# Swapping side chains in a nanobody against MutT

The target was a sequence from the Actinomycetota DNA mismatch repair protein MutT: MSRATRRVDYWRDPNAPKPTSRRTSASVFVLDKQGRLLLLRRVDNDLWTIPTGGVKKGETVSQAGVRECHEETGITVEAVGLVGVFSTPEHVIAYYHGDRLDEVRQPINICFRARMVGGVITPQASEASEVRWVDPRDLDHYPIHPALRARIDHGLNSRTPYFA

The starting binder was a nanobody (VHH) of 123 residues: EVQLVESGGGLVQPGGSLRLSCAASGFNGFEFNPIGWVRRAPGKGEELVAYILPVDGKTWYADSVKGRFTISADISKNTAYLQMNSLRVEDTAVYYCARLAPFRDGRLTPEYWGQGTLVTVSS

Co-folded model of the target and the binder:
Amino acid sequence: MSRATRRVDYWRDPNAPKPTSRRTSASVFVLDKQGRLLLLRRVDNDLWTIPTGGVKKGETVSQAGVRECHEETGITVEAVGLVGVFSTPEHVIAYYHGDRLDEVRQPINICFRARMVGGVITPQASEASEVRWVDPRDLDHYPIHPALRARIDHGLNSRTPYFA
Amino acid sequence: EVQLVESGGGLVQPGGSLRLSCAASGFNGFEFNPIGWVRRAPGKGEELVAYILPVDGKTWYADSVKGRFTISADISKNTAYLQMNSLRVEDTAVYYCARLAPFRDGRLTPEYWGQGTLVTVSS
Repeated sequence: MSRATRRVDYWRDPNAPKPTSRRTSASVFVLDKQGRLLLLRRVDNDLWTIPTGGVKKGETVSQAGVRECHEETGITVEAVGLVGVFSTPEHVIAYYHGDRLDEVRQPINICFRARMVGGVITPQASEASEVRWVDPRDLDHYPIHPALRARIDHGLNSRTPYFA
Repeated sequence: EVQLVESGGGLVQPGGSLRLSCAASGFNGFEFNPIGWVRRAPGKGEELVAYILPVDGKTWYADSVKGRFTISADISKNTAYLQMNSLRVEDTAVYYCARLAPFRDGRLTPEYWGQGTLVTVSS
């Protein structure tokens, strides 16, 4: 099923539209041996993030994260821990088809720590225009929405899973 | 489509001031993209002069302009500004507004360019 053509994230915005849905997603926080972070540039908003996607019938959330990472980036990973569960209503996502607002999602994201076990960067053209291993010291050069940057920062700076 | 339109260039004496503006349109998330100024002097290559990340106000300046130039942004107008003070003959150049993107090594390089505005500093 195709997604809406445009995505707008809202973070701590009192003018944000109210959610019409709450959806579970999984993401993976992947560092390579040099400590570089796997990031992709989304085609729907031109912003960078970690691999993320919805949970399908018949899989666990960690299986969803691993599958989405491979689909979006070509990189095969194994989940080795938990960065956190990110479900704050301060983050909502509006999806549009043309000018029509189709959905306002409050994401319930389970973010895993993962390590690379194989694969070659192969961006999925429908989802990602670019995939890179990024030195965390350069992250401020990458346009990353603050709601998603918070997840990345927690993965970099804390050994204790975030939950809310 | 991304568009960057510069204004504010002109002729000024050494020690004078100019304020350049860059109106941006077609951006997804203007506030999250590094915006900066690149200059090209006659017979010289491109020099990245300054940039700002509008969401948190973080700035960077080339050593050649540090202390004399100030970059700022107004997110509500999708506009970046370069205040140029204590201008020198060596600042003479065409100044281009640019949306910057990280290269693989982390350097910021122009991804989209404006048309440029000429700044001439002479007696």

The site on MutT included a stretch from Asp138 to Pro146, a patch formed by Arg41 and Asp44 through Leu47, and a strand carrying Glu130 and Arg132. At the start, the nanobody's CDR1 loop lay against Asn45, Leu47 and the region around Pro143. CDR2 met Asp140 and His141, while CDR3 reached from His141 and Tyr142 to Arg132, Arg41 and Asp46.

The structures and binding changes described here may be plausible, but all were computed rather than measured. Each design was made from the current lead, the best variant so far, and compared with it. Numbering is sequential along each chain and follows no antibody scheme.

## Design 1: Asn33→Phe

Asn33→Phe in CDR1 was predicted to strengthen binding greatly. The asparagine had rested on the target's Pro143 alone, whereas the phenylalanine also reached Asp46 and Leu47. A broad ring spanning both segments probably buried more nonpolar surface, outweighing a lost contact between binder Asn28 and target Asn45. This design became the current lead.

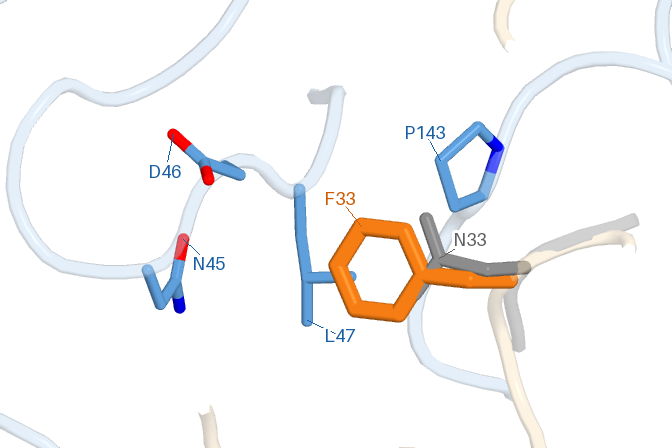
Asn33→Phe, with the old side chain in gray, the new one in orange, and target Asn45, Asp46, Leu47 and Pro143 in blue. In every panel, a dashed line is a polar contact in that particular model; the description keeps to bonds found in a majority of the models.

## Design 2: Asn28→Ser and Leu108→Ile

Computed binding went down sharply with Asn28→Ser in CDR1 and Leu108→Ile in CDR3. In the lead, Asn28 only brushed the target's Arg6 and Val8, while Leu108 sat against His141. The variant could not be placed reliably. Reshaping the firmer contact at 108 seems the likelier cause, but the swaps were not tested separately.

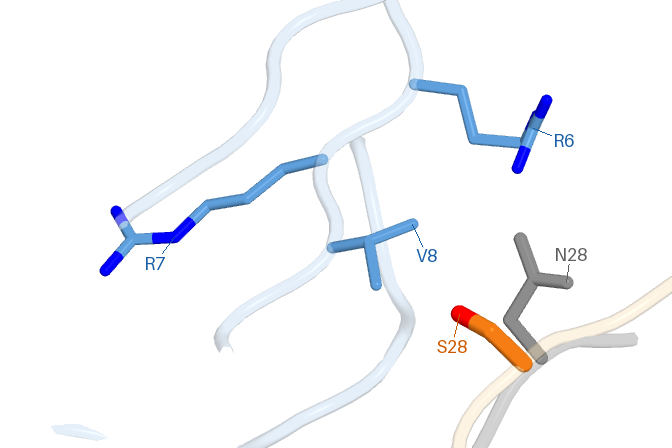
Asn28→Ser beside target Arg6, Arg7 and Val8.

## Design 3: Arg104→Ser

Arg104→Ser in CDR3 left computed binding essentially unchanged. The arginine had been close to another positive charge, the target's Arg132, which the serine merely grazed. Removing that apparent repulsion brought no clear benefit, suggesting it had cost little. The lead kept Arg104.

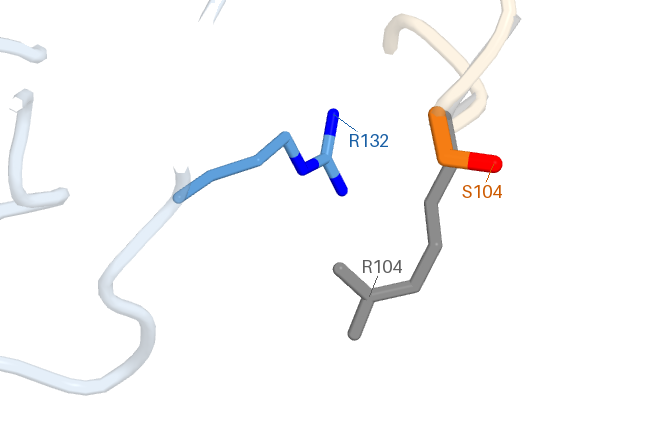
Arg104→Ser next to target Arg132.

## Design 4: Phe32→Met and Arg104→Gly

Together, Phe32→Met in CDR1 and Arg104→Gly were expected to hurt badly. Phe32 had covered the target's Leu47, His145 and Pro146; methionine traded His145 for Ile144. Gly104 hardly met target Arg132. Since serine had been tolerated at 104, the missing ring is a reasonable suspect, though glycine may also have loosened CDR3.

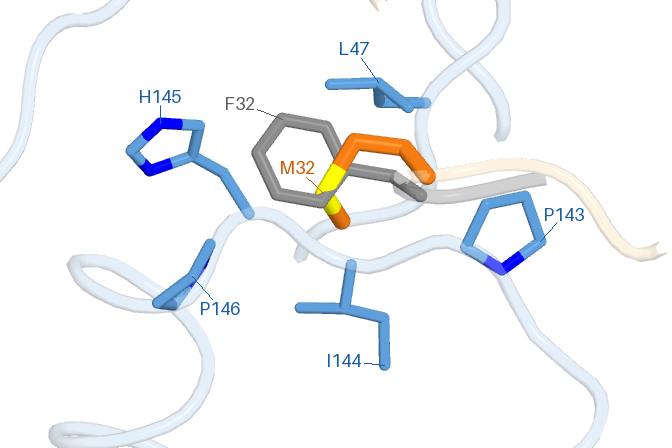
Phe32→Met among target Leu47 and Pro143 through Pro146.

## Design 5: Phe32→Lys

Phe32→Lys was predicted to destabilize the complex severely. No dependable binding arrangement emerged, so the lysine's contacts are unknown. The largely nonpolar surface of target Leu47, His145 and Pro146 probably suited a flat ring much better than a charged chain that prefers water.

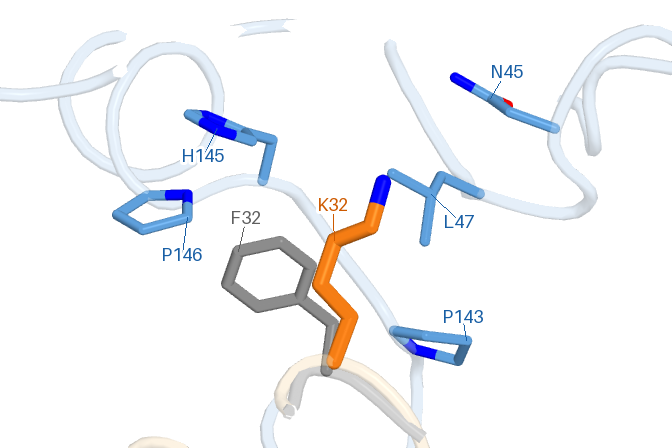
Phe32→Lys, overlaid on the earlier design's pose, near target Leu47, His145 and Pro146.

## Design 6: Pro34→Ile

Pro34→Ile in CDR1 was predicted to weaken binding. Isoleucine pressed against the target's His141, which proline had only skimmed, and binder Asn28 gained contacts with target Asn45 and the Asp44 backbone. However, binder Tyr51 lost its hydrogen bond to His141. The added packing may not have repaid that loss, or the loss of proline's rigidity.

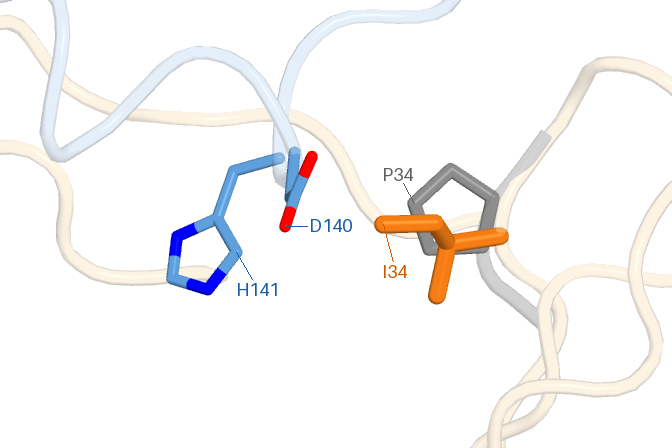
Pro34→Ile beside target Asp140 and His141.

## Design 7: Gly106→Leu

With Gly106→Leu in CDR3, computed binding fell steeply, and the nanobody's position became uncertain. Gly106 had made a backbone hydrogen bond to the target's His141. Glycine allows close approaches and unusual backbone angles, so adding a side chain may have crowded the contact or distorted the loop.

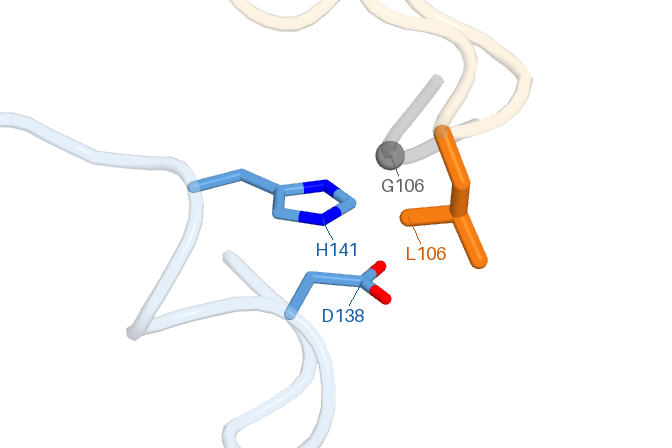
Gly106→Leu, superimposed on the earlier design's pose, with target Asp138 and His141.

## Design 8: Tyr51→Arg and Gly106→Asn

Pairing Tyr51→Arg in CDR2 with Gly106→Asn was predicted to weaken binding greatly. Both original residues had formed hydrogen bonds to the target's His141. Their replacements can make hydrogen bonds too, yet no convincing complex emerged. Geometry probably mattered more than polarity, though either swap could have been responsible.

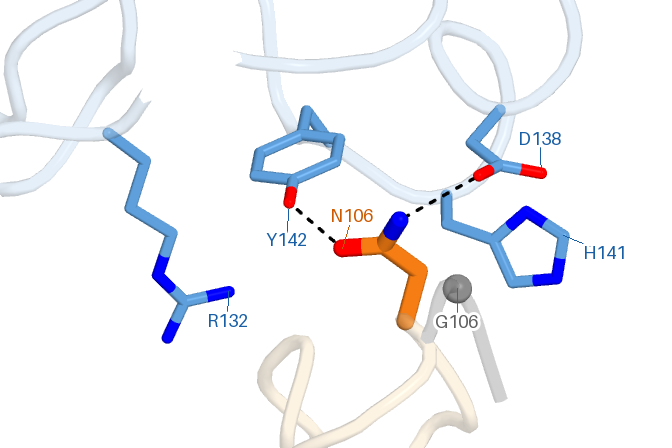
Gly106→Asn with target Arg132, Asp138, His141 and Tyr142.

## Design 9: Phe103→Ser and Leu108→Lys

The CDR3 swaps Phe103→Ser and Leu108→Lys were expected to hurt. Ser103 kept a glancing contact with target Arg132 but lost one with Tyr142, and Lys108 replaced leucine's packing on His141 with a hydrogen bond. Meanwhile, binder Tyr51 and Pro102 lost their hold on His141, and binder Lys58 lost its salt bridge to Asp140. The new bond apparently could not cover those losses.

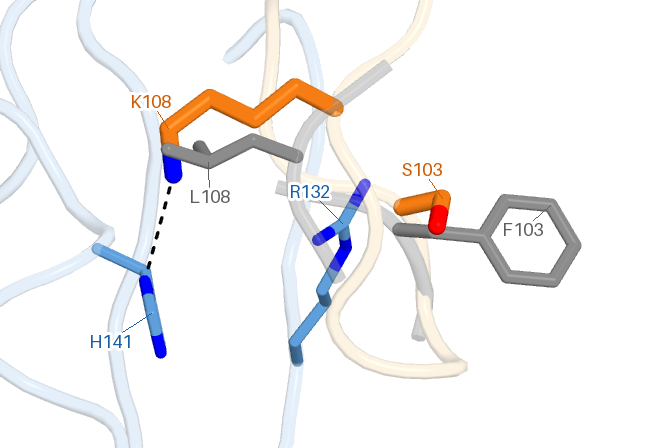
Leu108→Lys and Phe103→Ser near target Arg132 and His141.

## Design 10: Glu111→Ala

Glu111→Ala in CDR3 was predicted to destabilize the complex substantially. The salt bridge to target Arg41 vanished, alanine found no lasting partner, and binder Tyr51 lost its bond to His141. Because the binder's Arg99 also lay near Arg41, the glutamate may have been offsetting repulsion between those two positive charges as well.

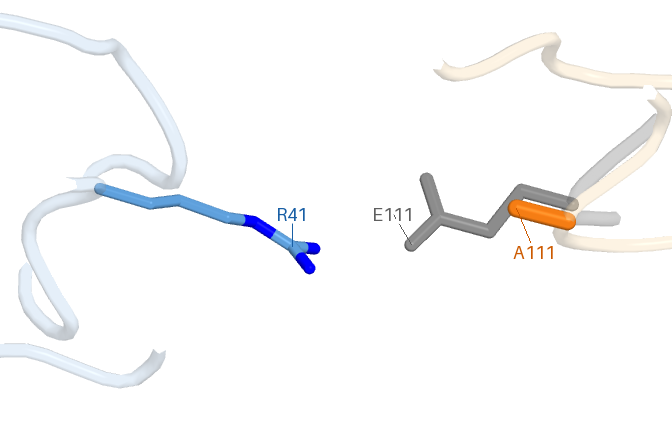
Glu111→Ala opposite target Arg41.

## Design 11: Leu108→Thr

Computed binding dropped heavily with Leu108→Thr, and the model gave no trustworthy placement. Threonine is shorter and more polar than leucine and branches nearer the backbone, so it probably could not reproduce leucine's fit against the target's His141 ring.

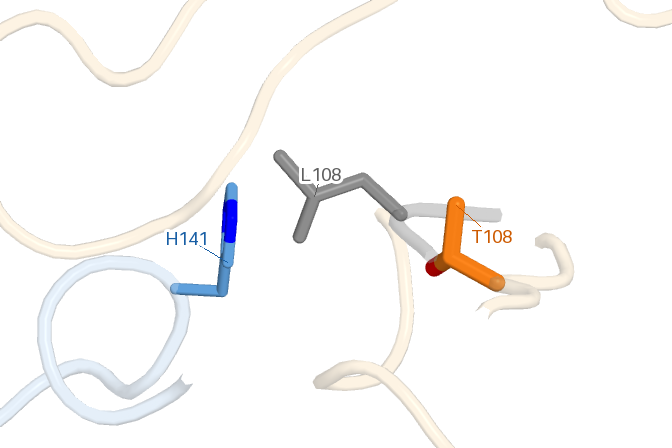
Leu108→Thr beside target His141.

## Design 12: Leu108→Gly

Leu108→Gly was expected to hurt severely, again leaving the binding mode unresolved. The swap removed the whole side chain that had leaned on target His141, and may have made CDR3 floppier. Alongside the threonine result, it suggested that leucine's nonpolar contact was important.

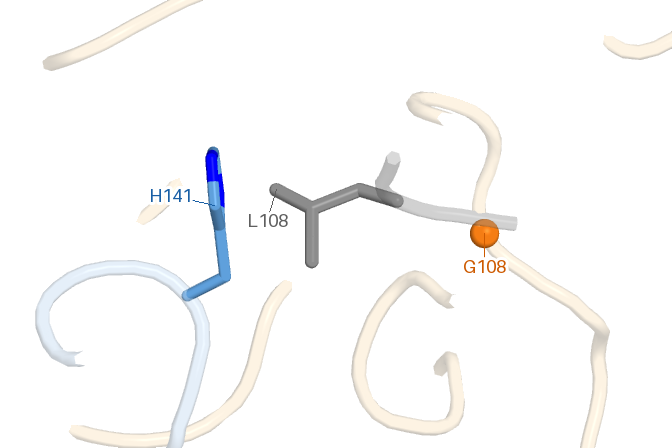
Leu108→Gly with target His141.

## Design 13: Pro102→Asn

Pro102→Asn in CDR3 was predicted to weaken binding drastically. Proline had nestled against the target's His141 and Tyr142 and made a backbone hydrogen bond to Arg132. The variant had no reliable pose to inspect, but a flexible, polar asparagine plausibly sacrificed both the packing and the loop shape behind that bond.

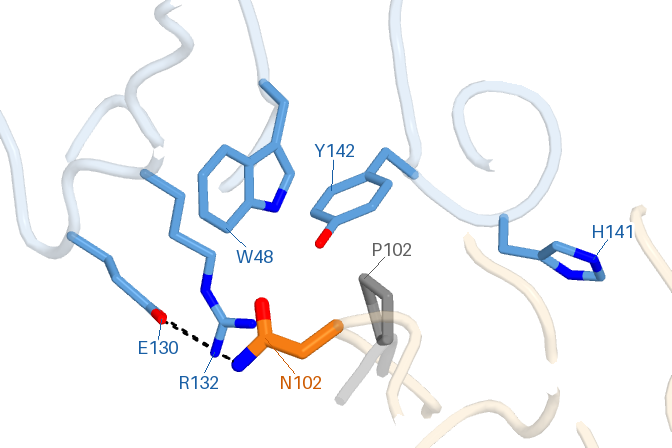
Pro102→Asn among target Trp48, Glu130, Arg132, His141 and Tyr142.

## Design 14: Pro34→Phe and Val55→Tyr

Computed binding went up with Pro34→Phe in CDR1 and Val55→Tyr in CDR2. Where proline had scarcely reached target His141, Phe34 lay against both it and Asp140. Tyr55 met target Pro146, whereas valine had had no regular partner, and binder Asn28 returned to Asn45.

The rings probably filled unused space, but neither can take sole credit, especially as extra packing from isoleucine at 34 had not helped. Both swaps joined Phe33 in the current lead.

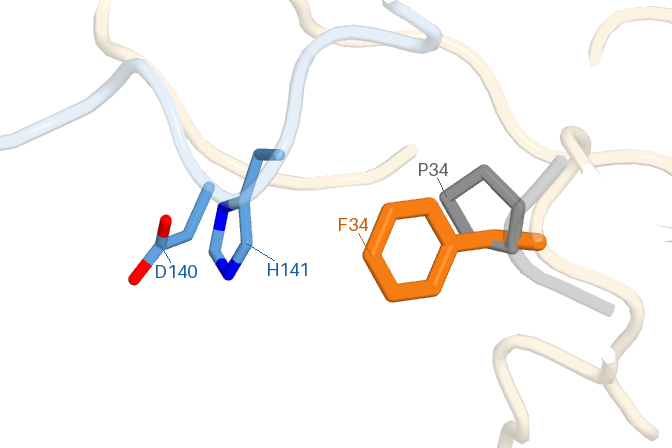
Pro34→Phe beside target Asp140 and His141.

## Design 15: Tyr51→Met and Leu108→Tyr

Tyr51→Met with Leu108→Tyr was predicted to destabilize the complex greatly. Tyr108 both packed against and hydrogen-bonded to target His141, but Met51 gave up the old bond to that residue. The binder's Phe34 and Lys58 also lost Asp140, and its Pro102 lost His141. Those losses apparently outweighed new contacts from Asn28 to target Arg6 and Asp44, and from Phe34 to Tyr142.

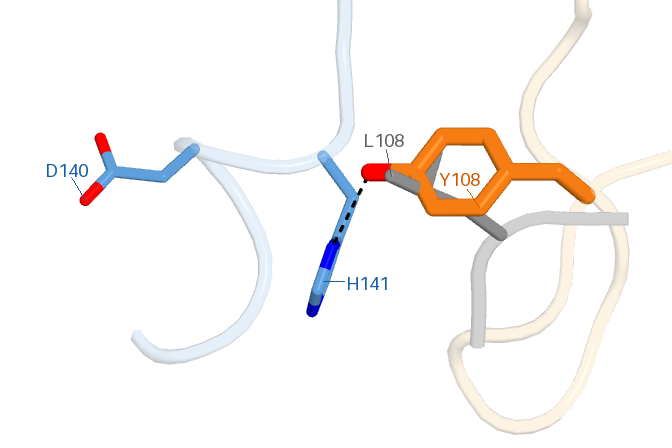
Leu108→Tyr near target Asp140 and His141.

## Design 16: Gly106→Arg

Gly106→Arg was expected to hurt. Arginine formed a salt bridge with target Asp138, and binder Asn28 gained a hydrogen bond to the Asp44 backbone. Yet glycine's backbone bond to His141 disappeared, along with the contacts from binder Lys58 to Asp140 and Pro102 to His141. As with leucine, making room for a side chain may have disturbed the loop's fit.

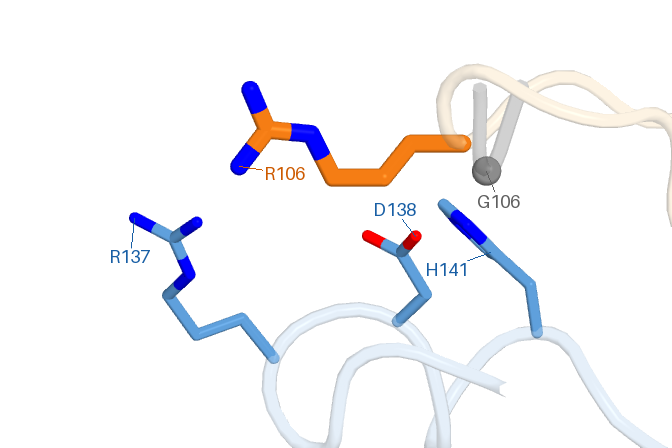
Gly106→Arg with target Arg137, Asp138 and His141.

## Design 17: Asn28→Pro and Leu53→Arg

Asn28→Pro in CDR1 and Leu53→Arg in CDR2 were together predicted to stabilize the complex. Proline preserved the packing on target Asn45. Leu53 had made no persistent contact, but Arg53 formed a salt bridge to target Asp140 and a hydrogen bond to its backbone, while binder Phe34 lost touch with that aspartate. The new charge pair is an appealing explanation, although proline may also have stiffened CDR1. Both swaps were kept.

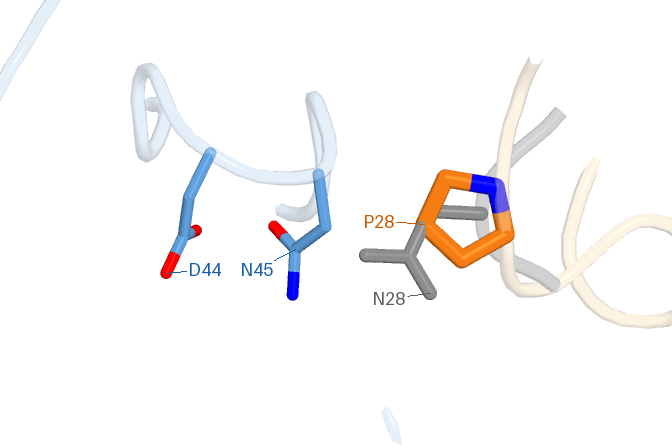
Asn28→Pro beside target Asp44 and Asn45.

## The resulting nanobody

Design 17 was the best overall: EVQLVESGGGLVQPGGSLRLSCAASGFPGFEFFFIGWVRRAPGKGEELVAYIRPYDGKTWYADSVKGRFTISADISKNTAYLQMNSLRVEDTAVYYCARLAPFRDGRLTPEYWGQGTLVTVSS

It carried Asn28→Pro, Asn33→Phe, Pro34→Phe, Leu53→Arg and Val55→Tyr. Its interface was modelled with confidence, and its predicted binding was far stronger than that of the start.

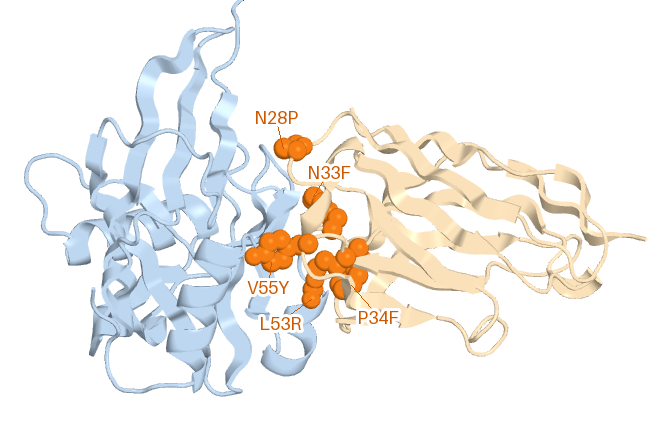
The whole final complex, with MutT in pale blue, the nanobody in pale orange, and side chains that differ from the start as orange spheres.

## What MutT wants from a binder

The predictions favor aromatic rings over the target's Leu47, Pro143 and Pro146. The binder's Phe33 has the clearest support, and Phe32 is best retained. Phe34 against His141 and Tyr55 against Pro146 were favored as a pair.

Around target His141, they favor a closely fitted CDR3: rigid proline at 102, glycine at 106 and nonpolar leucine at 108. Every design that altered one of these lost computed binding. Binder Tyr51 is less certain, since it was only replaced alongside other swaps and was not among the final design's contacts.

They also favor complementary charges, with binder Glu111 facing Arg41, Arg53 and Lys58 facing Asp140, and Arg99 facing Asp46, although only Glu111 was tested alone. Binder position 104 tolerated serine, even though its arginine paired with target Glu130 in the final model.

The changes to avoid, on these predictions, are a positive charge at 32, loss of the acid at 111, and new contacts at 106 or 108 that come at the expense of the existing fit around the target's Asp140 and His141.